Substitutions in a minibinder against an ester cyclase

The binder covers a stretch of β-sheet on an ester cyclase from the Rhizobium/Agrobacterium group, a surface that mixes hydrophobic, polar and charged side chains. It is a 63-residue helical minibinder that meets the sheet with its second and third helices.

Target sequence: MSDHKKAIVRKLIEEVQVGGNYAVFDALMHPDFIDHTPTPGFAPDRDSVRAFYRAFHASFSEPVCEIDFQTAEGDLVTTRKVYSVTHTGAFNGIPPTGRRITFDVIDVLKIEGEFITAHWGILNLMKIVAQIS

Starting binder: MKTLTELLIEAIAEGWSFPRILILLFENAGKTDSPELMEIIDEAYEKWEPADAALRAERRRRQ

Computed backbone of the complex, before any changes:
């Protein structure tokens, strides 16, 4: 059901991206997971996305995510969301500024059973850099 | 060659789900930079949502 698949996506956001609970990441992300739009410098596999989350949490603290909308059809869930984070570690060669910043994300996650198996998305990296430069 | 906006309009008219429309856009983005693509996607949602609601209402009337 689409409500259950939306809830799996919200659990990833709330427990992992906001809460930093990587045991939940390991439970939700299928071993064969593929990111079709990987962040530059990262491979598309599950372990590489995990490494990206670790790197992001090292640079930014106190994350909050506000979901603007979700849509679902079959195995696919779209989420549009806005993150707010504090720049407390080095990011992209820029030392911590202490600034609170926001950035938008829209993505599609594929859910098969209880597992996340694929991702497509967009992150405006230059908007992040502009706020901490 | 079709623009991202033309692909969007056709997919909405054909009754595609929004996640499917987004995968289409991501696969056809080419060199569209992230801010432009975000604007296209936000406009797509504003057009898609009422069109989808109308199709769902029509289907309920037909059974």

All structures here, and all verdicts on whether binding rises, falls or holds, are computed rather than measured. Each candidate is made from and compared with the parent sequence, the best design up to that point.

What is the binding outcome of E27→N, at a helix 2 glutamate that only grazes target W120?

Result: Predicted binding is about unchanged, and the parent sequence stays. Asparagine finds no steady partner, and binder S34 loses touch with target I122, apparently at little cost.

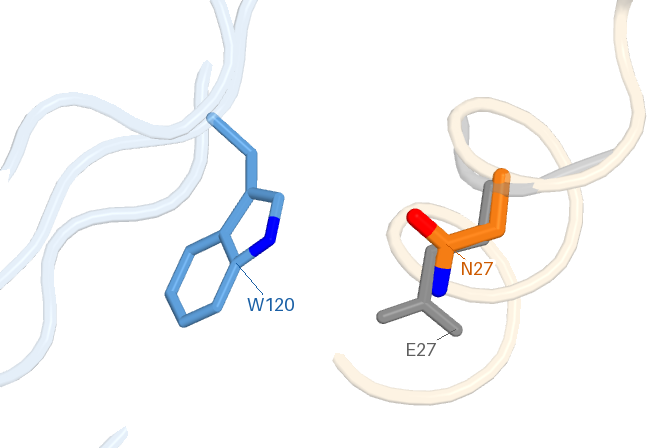
E27→N beside target W120, with the old side chain gray, the new one orange and the target's residues blue. Each close-up shows one of several predicted models, with close polar atoms joined by dashes; the description keeps to bonds found in a majority of the models.

How does binding shift, if at all, with P35→D, where the helix 3 proline brushes target N124?

Result: It shifts upward in the prediction, and D35 joins the parent sequence. Aspartate hydrogen-bonds to target N124, something proline's side chain cannot do, which may explain the gain.

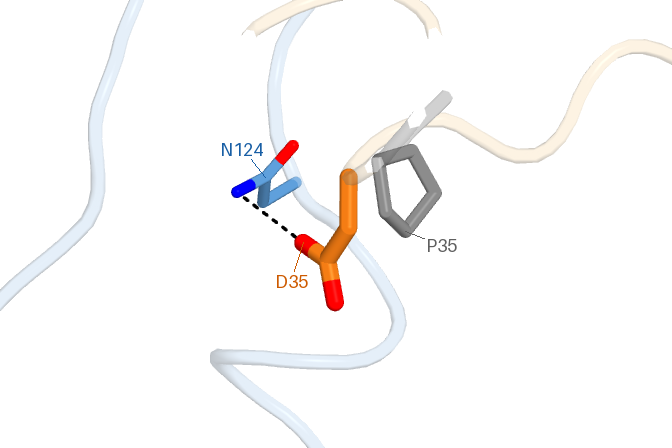
P35→D beside target N124.

In which direction, if any, does binding move with L22→F, at a helix 2 leucine resting on target T78, I106 and V108?

Result: Sharply downward, as modelled, so leucine stays. The ring leaves target T78 and reaches D107, W120, G121 and I122, while binder F18 loses target F69 and T71. The extra bulk probably unseats the helix.

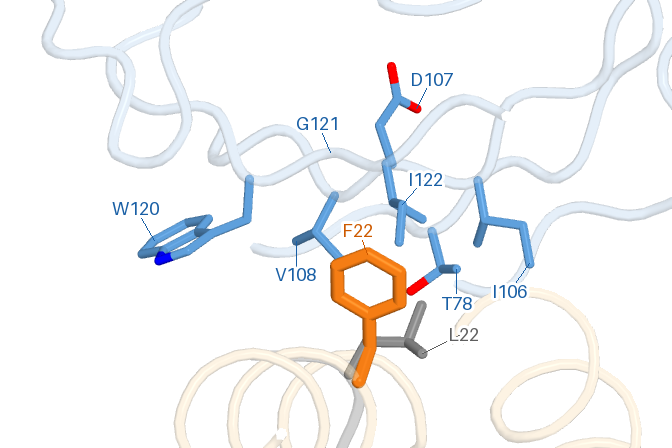
L22→F among target T78, I106, D107, V108 and W120 to I122.

What happens when the binder carries I41→L, at a helix 3 position lying against target I106?

Result: Binding is predicted to improve, and L41 is kept. Leucine still meets target I106, which binder F18 now also reaches, while binder P19 leaves target V108. Moving the side chain's branch point may ease the fit, and leucine generally suits helices better.

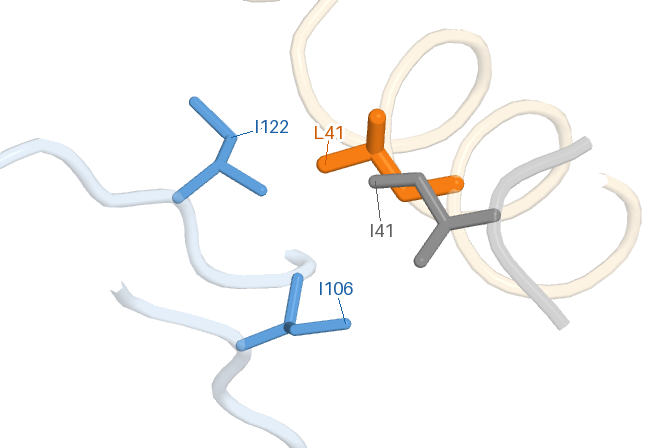
I41→L with target I106 and I122.

What is the outcome of D33→E, at a loop aspartate just within reach of target M126?

Result: Improved predicted binding, so E33 is carried forward. Glutamate has no lasting contact with the target, and the contacts do not explain the gain.

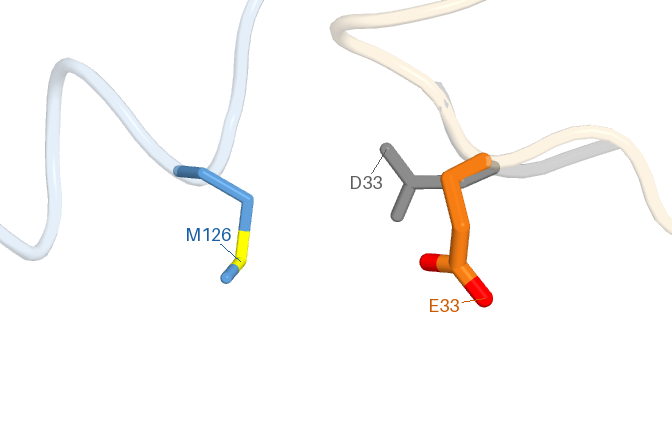
D33→E near target M126.

Does binding shift with D35→E? In the current parent sequence, the aspartate nestles against target N124 and M126 and hydrogen-bonds to the backbone of L125, M126 and K127.

Result: Computed binding shifts downward, and D35 stays. Glutamate merely skims target N124, and binder M38 loses target L123. Aspartate probably caps this helical stretch of the target by accepting bonds from exposed backbone NH groups, and an extra methylene would spoil that geometry.

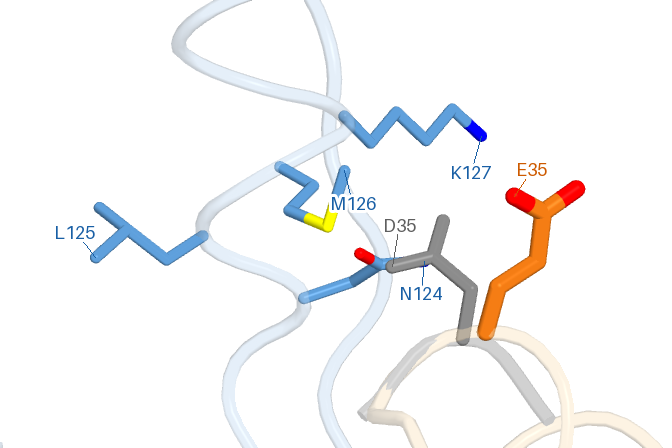
D35→E with target N124 to K127.

Which way, if any, does binding go with I23→M, at a helix 2 isoleucine touching target L76, V108 and W120?

Result: Steeply downward in the prediction, so I23 remains. Methionine keeps only target W120, and binder F26 loses target T37. A slender, flexible chain seems to fill this site less well than a branched one.

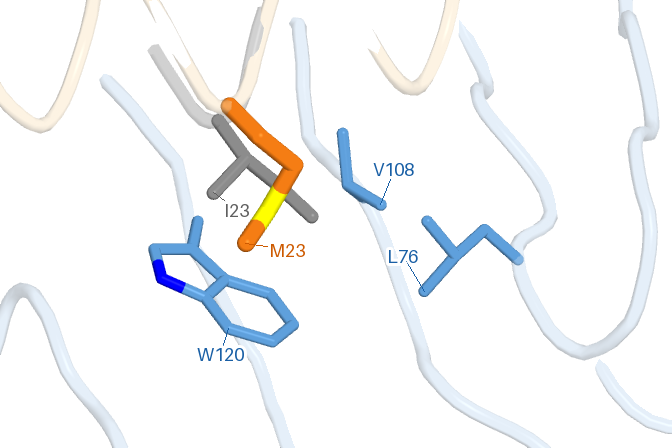
I23→M with target L76, V108 and W120.

What happens with D42→Q, where the helix 3 aspartate forms a salt bridge with target R80?

Result: Binding is expected to deteriorate greatly, and D42 is retained. Glutamine hydrogen-bonds to target R80, but binder D35 loses its bonds to the backbone of target L125 and M126. The charge pair likely helps hold helix 3 in place.

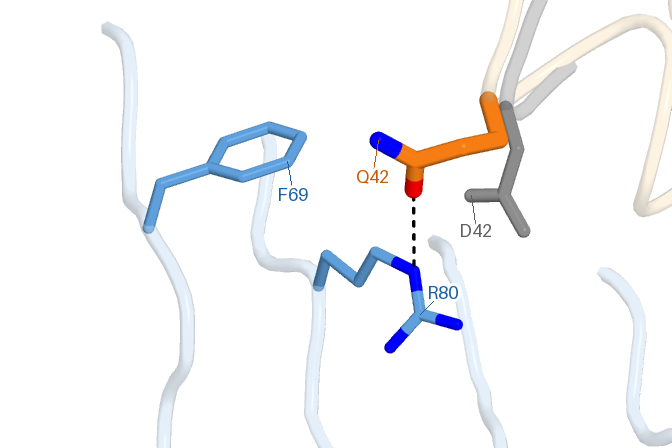
D42→Q with target F69 and R80.

What is the outcome of D35→L, replacing the aspartate bonded to the backbone of target L125 to K127?

Result: Severely impaired predicted binding, and the candidate is dropped. Leucine hardly reaches target N124, and binder M38 parts from target L123. A hydrocarbon side chain presumably leaves those backbone groups without a partner.

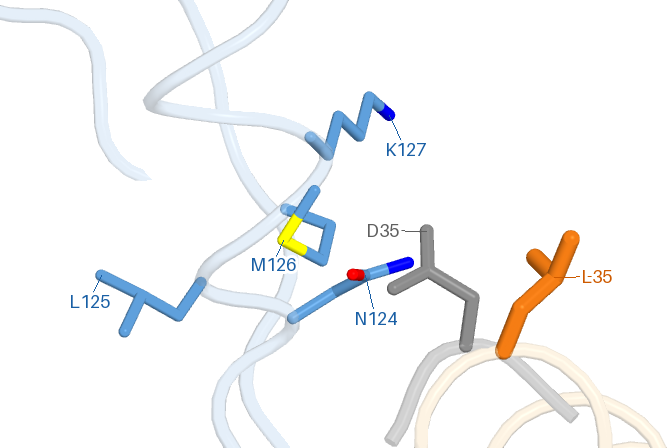
D35→L with target N124 to K127.

How does binding respond to D35→T, at the same backbone-bonded aspartate?

Result: It falls in the model, so the parent sequence stands. Threonine hydrogen-bonds to target N124, but the backbone bonds disappear, as does binder M38's contact with target L123. A hydroxyl appears to be only a partial substitute for the carboxylate.

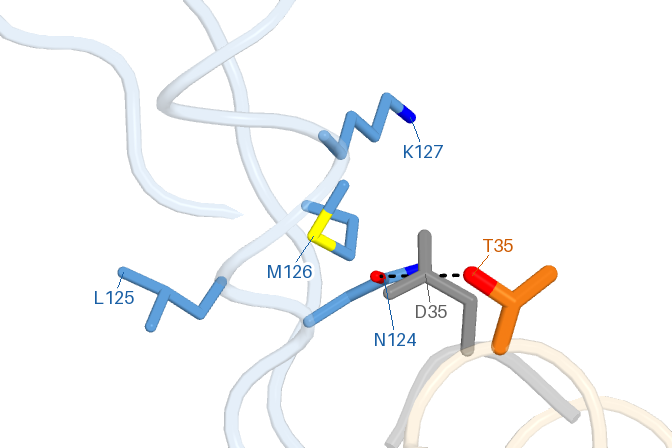
D35→T with target N124 to K127.

In which direction, if any, does binding move with I23→L, at the isoleucine set against target L76, V108 and W120?

Result: No clear change is predicted, and I23 stays. Leucine keeps the same partners, suggesting that either branched shape fits. Binder F26 again loses target T37, so that loss alone is unlikely to explain methionine's result.

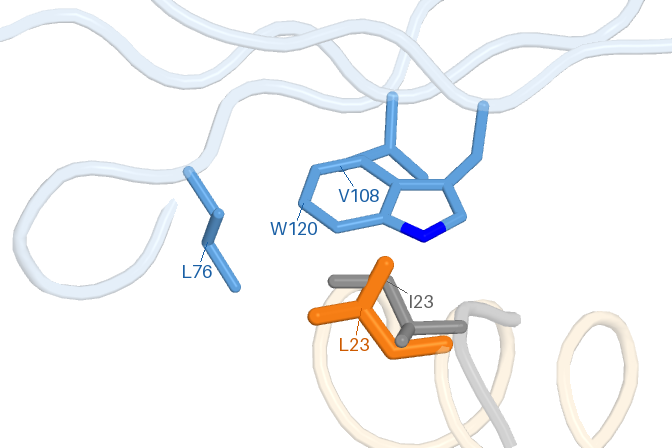
I23→L with target L76, V108 and W120.

What happens when D35→Q replaces the aspartate that engages target N124 to K127?

Result: Modelled binding deteriorates, and D35 remains. Glutamine bonds to target N124 but misses the backbone beyond it, and binder M38 loses target L123. It is probably too long for the cap, and it also lacks the charge.

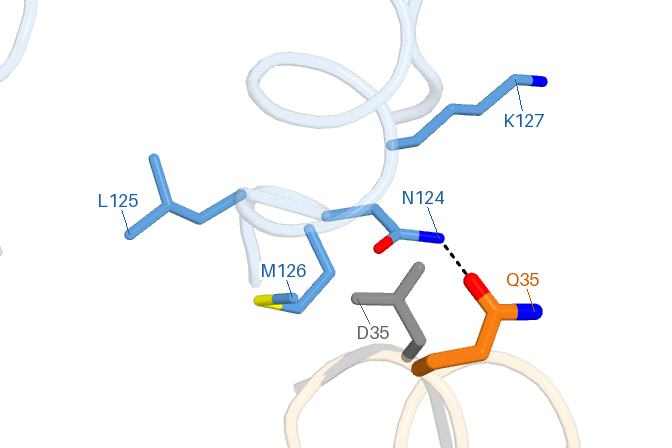
D35→Q with target N124 to K127.

What is the outcome of M38→N, at a helix 3 methionine stretched across target D104, V105, I106, I122 and L123?

Result: Greatly impaired predicted binding, so M38 stays. The candidate cannot be placed reliably on the target, leaving its contacts unknown. A short polar side chain likely cannot cover this broad, largely hydrophobic patch.

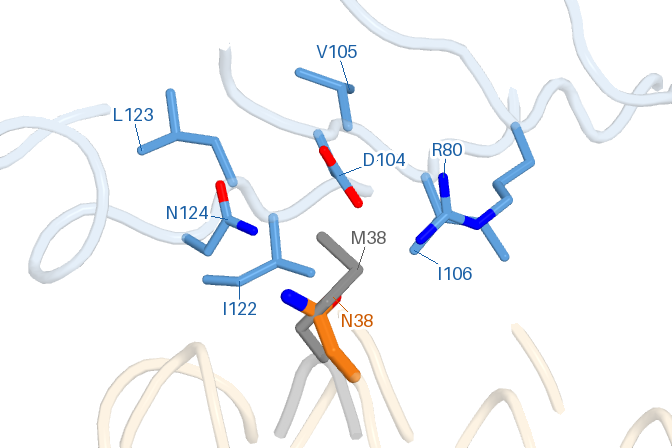
M38→N laid onto the parent sequence's pose, with target R80, D104 to I106 and I122 to N124.

Does binding shift with D35→W/W48→N, where the aspartate holds the backbone of target L125 to K127 and the helix 3 tryptophan leans on target T71?

Result: It shifts far downward in the prediction, and neither substitution is kept. No trustworthy bound arrangement emerges. Losing the aspartate plausibly contributes, but the two effects cannot be separated.

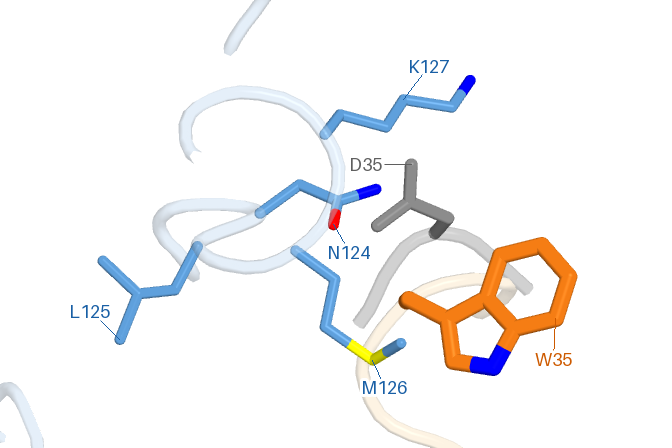
The D35→W substitution with target N124 to K127.

Which way, if any, does binding go with S34→D, at a helix 3 serine touching target I122?

Result: Downward, as computed, so S34 stays. The new aspartate contacts target I122 and N124, but binder D35 trades its bonds to the backbone of target L125 and M126 for a bond to N124. Adjacent carboxylates may crowd or repel each other.

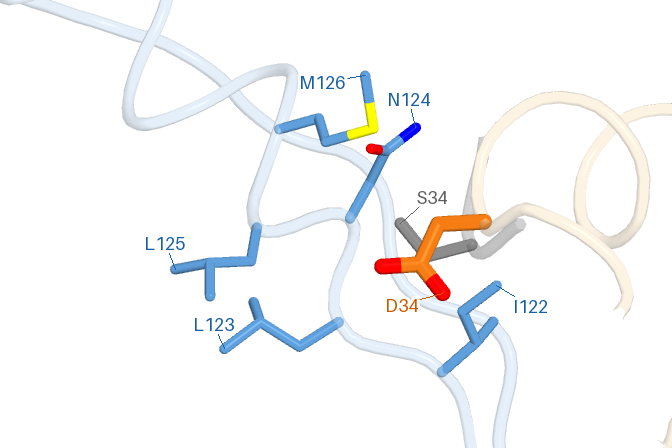
S34→D with target I122 to M126.

What happens when the binder carries L22→I, at the leucine seated on target T78, I106 and V108?

Result: Binding is predicted to weaken, and L22 remains. Isoleucine keeps target I106 and V108 but loses T78, and binder D35 slips from the backbone of target L125 and M126. Taken with phenylalanine, this suggests that both shape and size matter here.

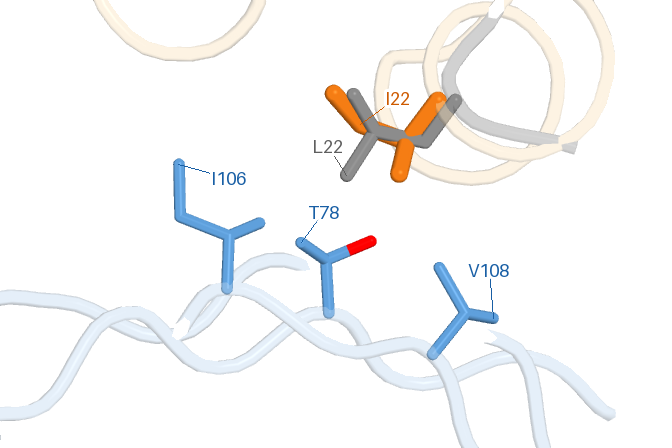
L22→I with target T78, I106 and V108.

What is the outcome of D35→I, again at the aspartate facing target N124 to K127?

Result: Much poorer modelled binding, and the parent sequence stands. Isoleucine makes only glancing contact with target N124, and binder M38 loses target L123. Like leucine, it fares worse than the polar replacements, probably because its side chain cannot hydrogen-bond.

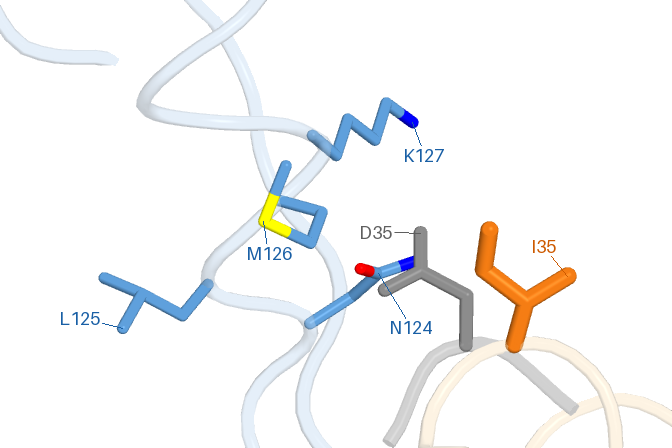
D35→I with target N124 to K127.

How does binding shift, if at all, with I9→D/E49→K, at positions in helices 1 and 3 that make no steady contact with the target?

Result: Predicted binding shifts upward, and both substitutions are kept. Neither new residue engages the target, but binder F26 gains target I106 and binder S34 bonds to the backbone of target L123. The effect seems indirect, and neither substitution can be credited alone.

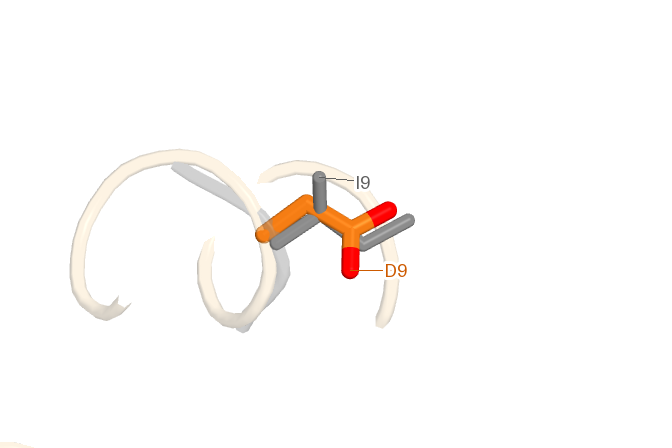
The I9→D substitution, with no target residue near enough to draw.

In which direction, if any, does binding move with F18→A, at a helix 2 ring lying on target F69 and T78?

Result: Strongly downward in the model, so F18 stays. Alanine scarcely reaches target T71 and T78, and binder S34 loses its bonds to the backbone of target L123 and L125. Removing the ring probably leaves a gap and lets the binder shift.

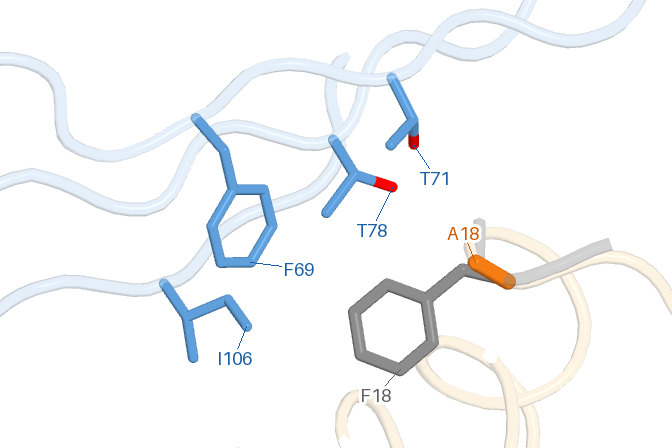
F18→A with target F69, T71, T78 and I106.

The best design overall carries I9→D/D33→E/P35→D/I41→L/E49→K. It is predicted to bind far better than the start, and its interface is modelled with confidence.

Final binder: MKTLTELLDEAIAEGWSFPRILILLFENAGKTESDELMEILDEAYEKWKPADAALRAERRRRQ

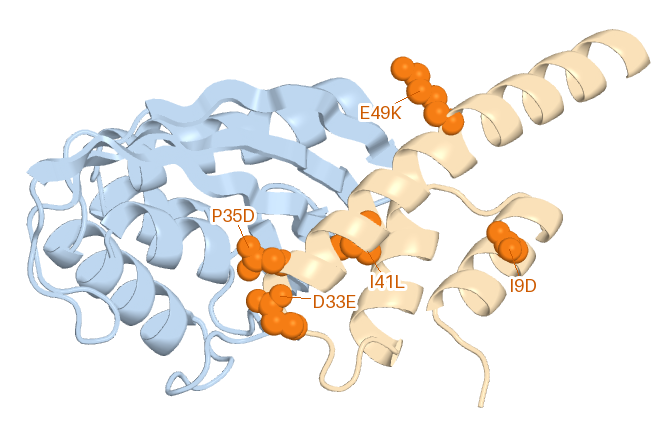
The final complex, with the target pale blue, the binder pale orange and the side chains that differ from the start as orange spheres.

What does this target want from a binder? The predictions favor a closely fitted hydrophobic face over the sheet. On the binder, that means an aromatic ring at 18 for target F69 and T78, leucine at 22 for target T78, I106 and V108, and isoleucine or leucine at 23 for target L76, V108 and W120. Methionine at 38 and leucine at 41 suit the patch around target I106. Binder F26 also makes broad contact, though it is never varied.

Among polar contacts, the predictions favor aspartate at binder position 35 for the backbone of target L125 to K127, serine beside it at 34, and a negative charge at 42 opposite target R80. They disfavor longer, neutral or especially hydrophobic side chains at 35, another carboxylate at 34, extra bulk or altered branching at 22, methionine at 23, a small residue at 18 and a short polar one at 38.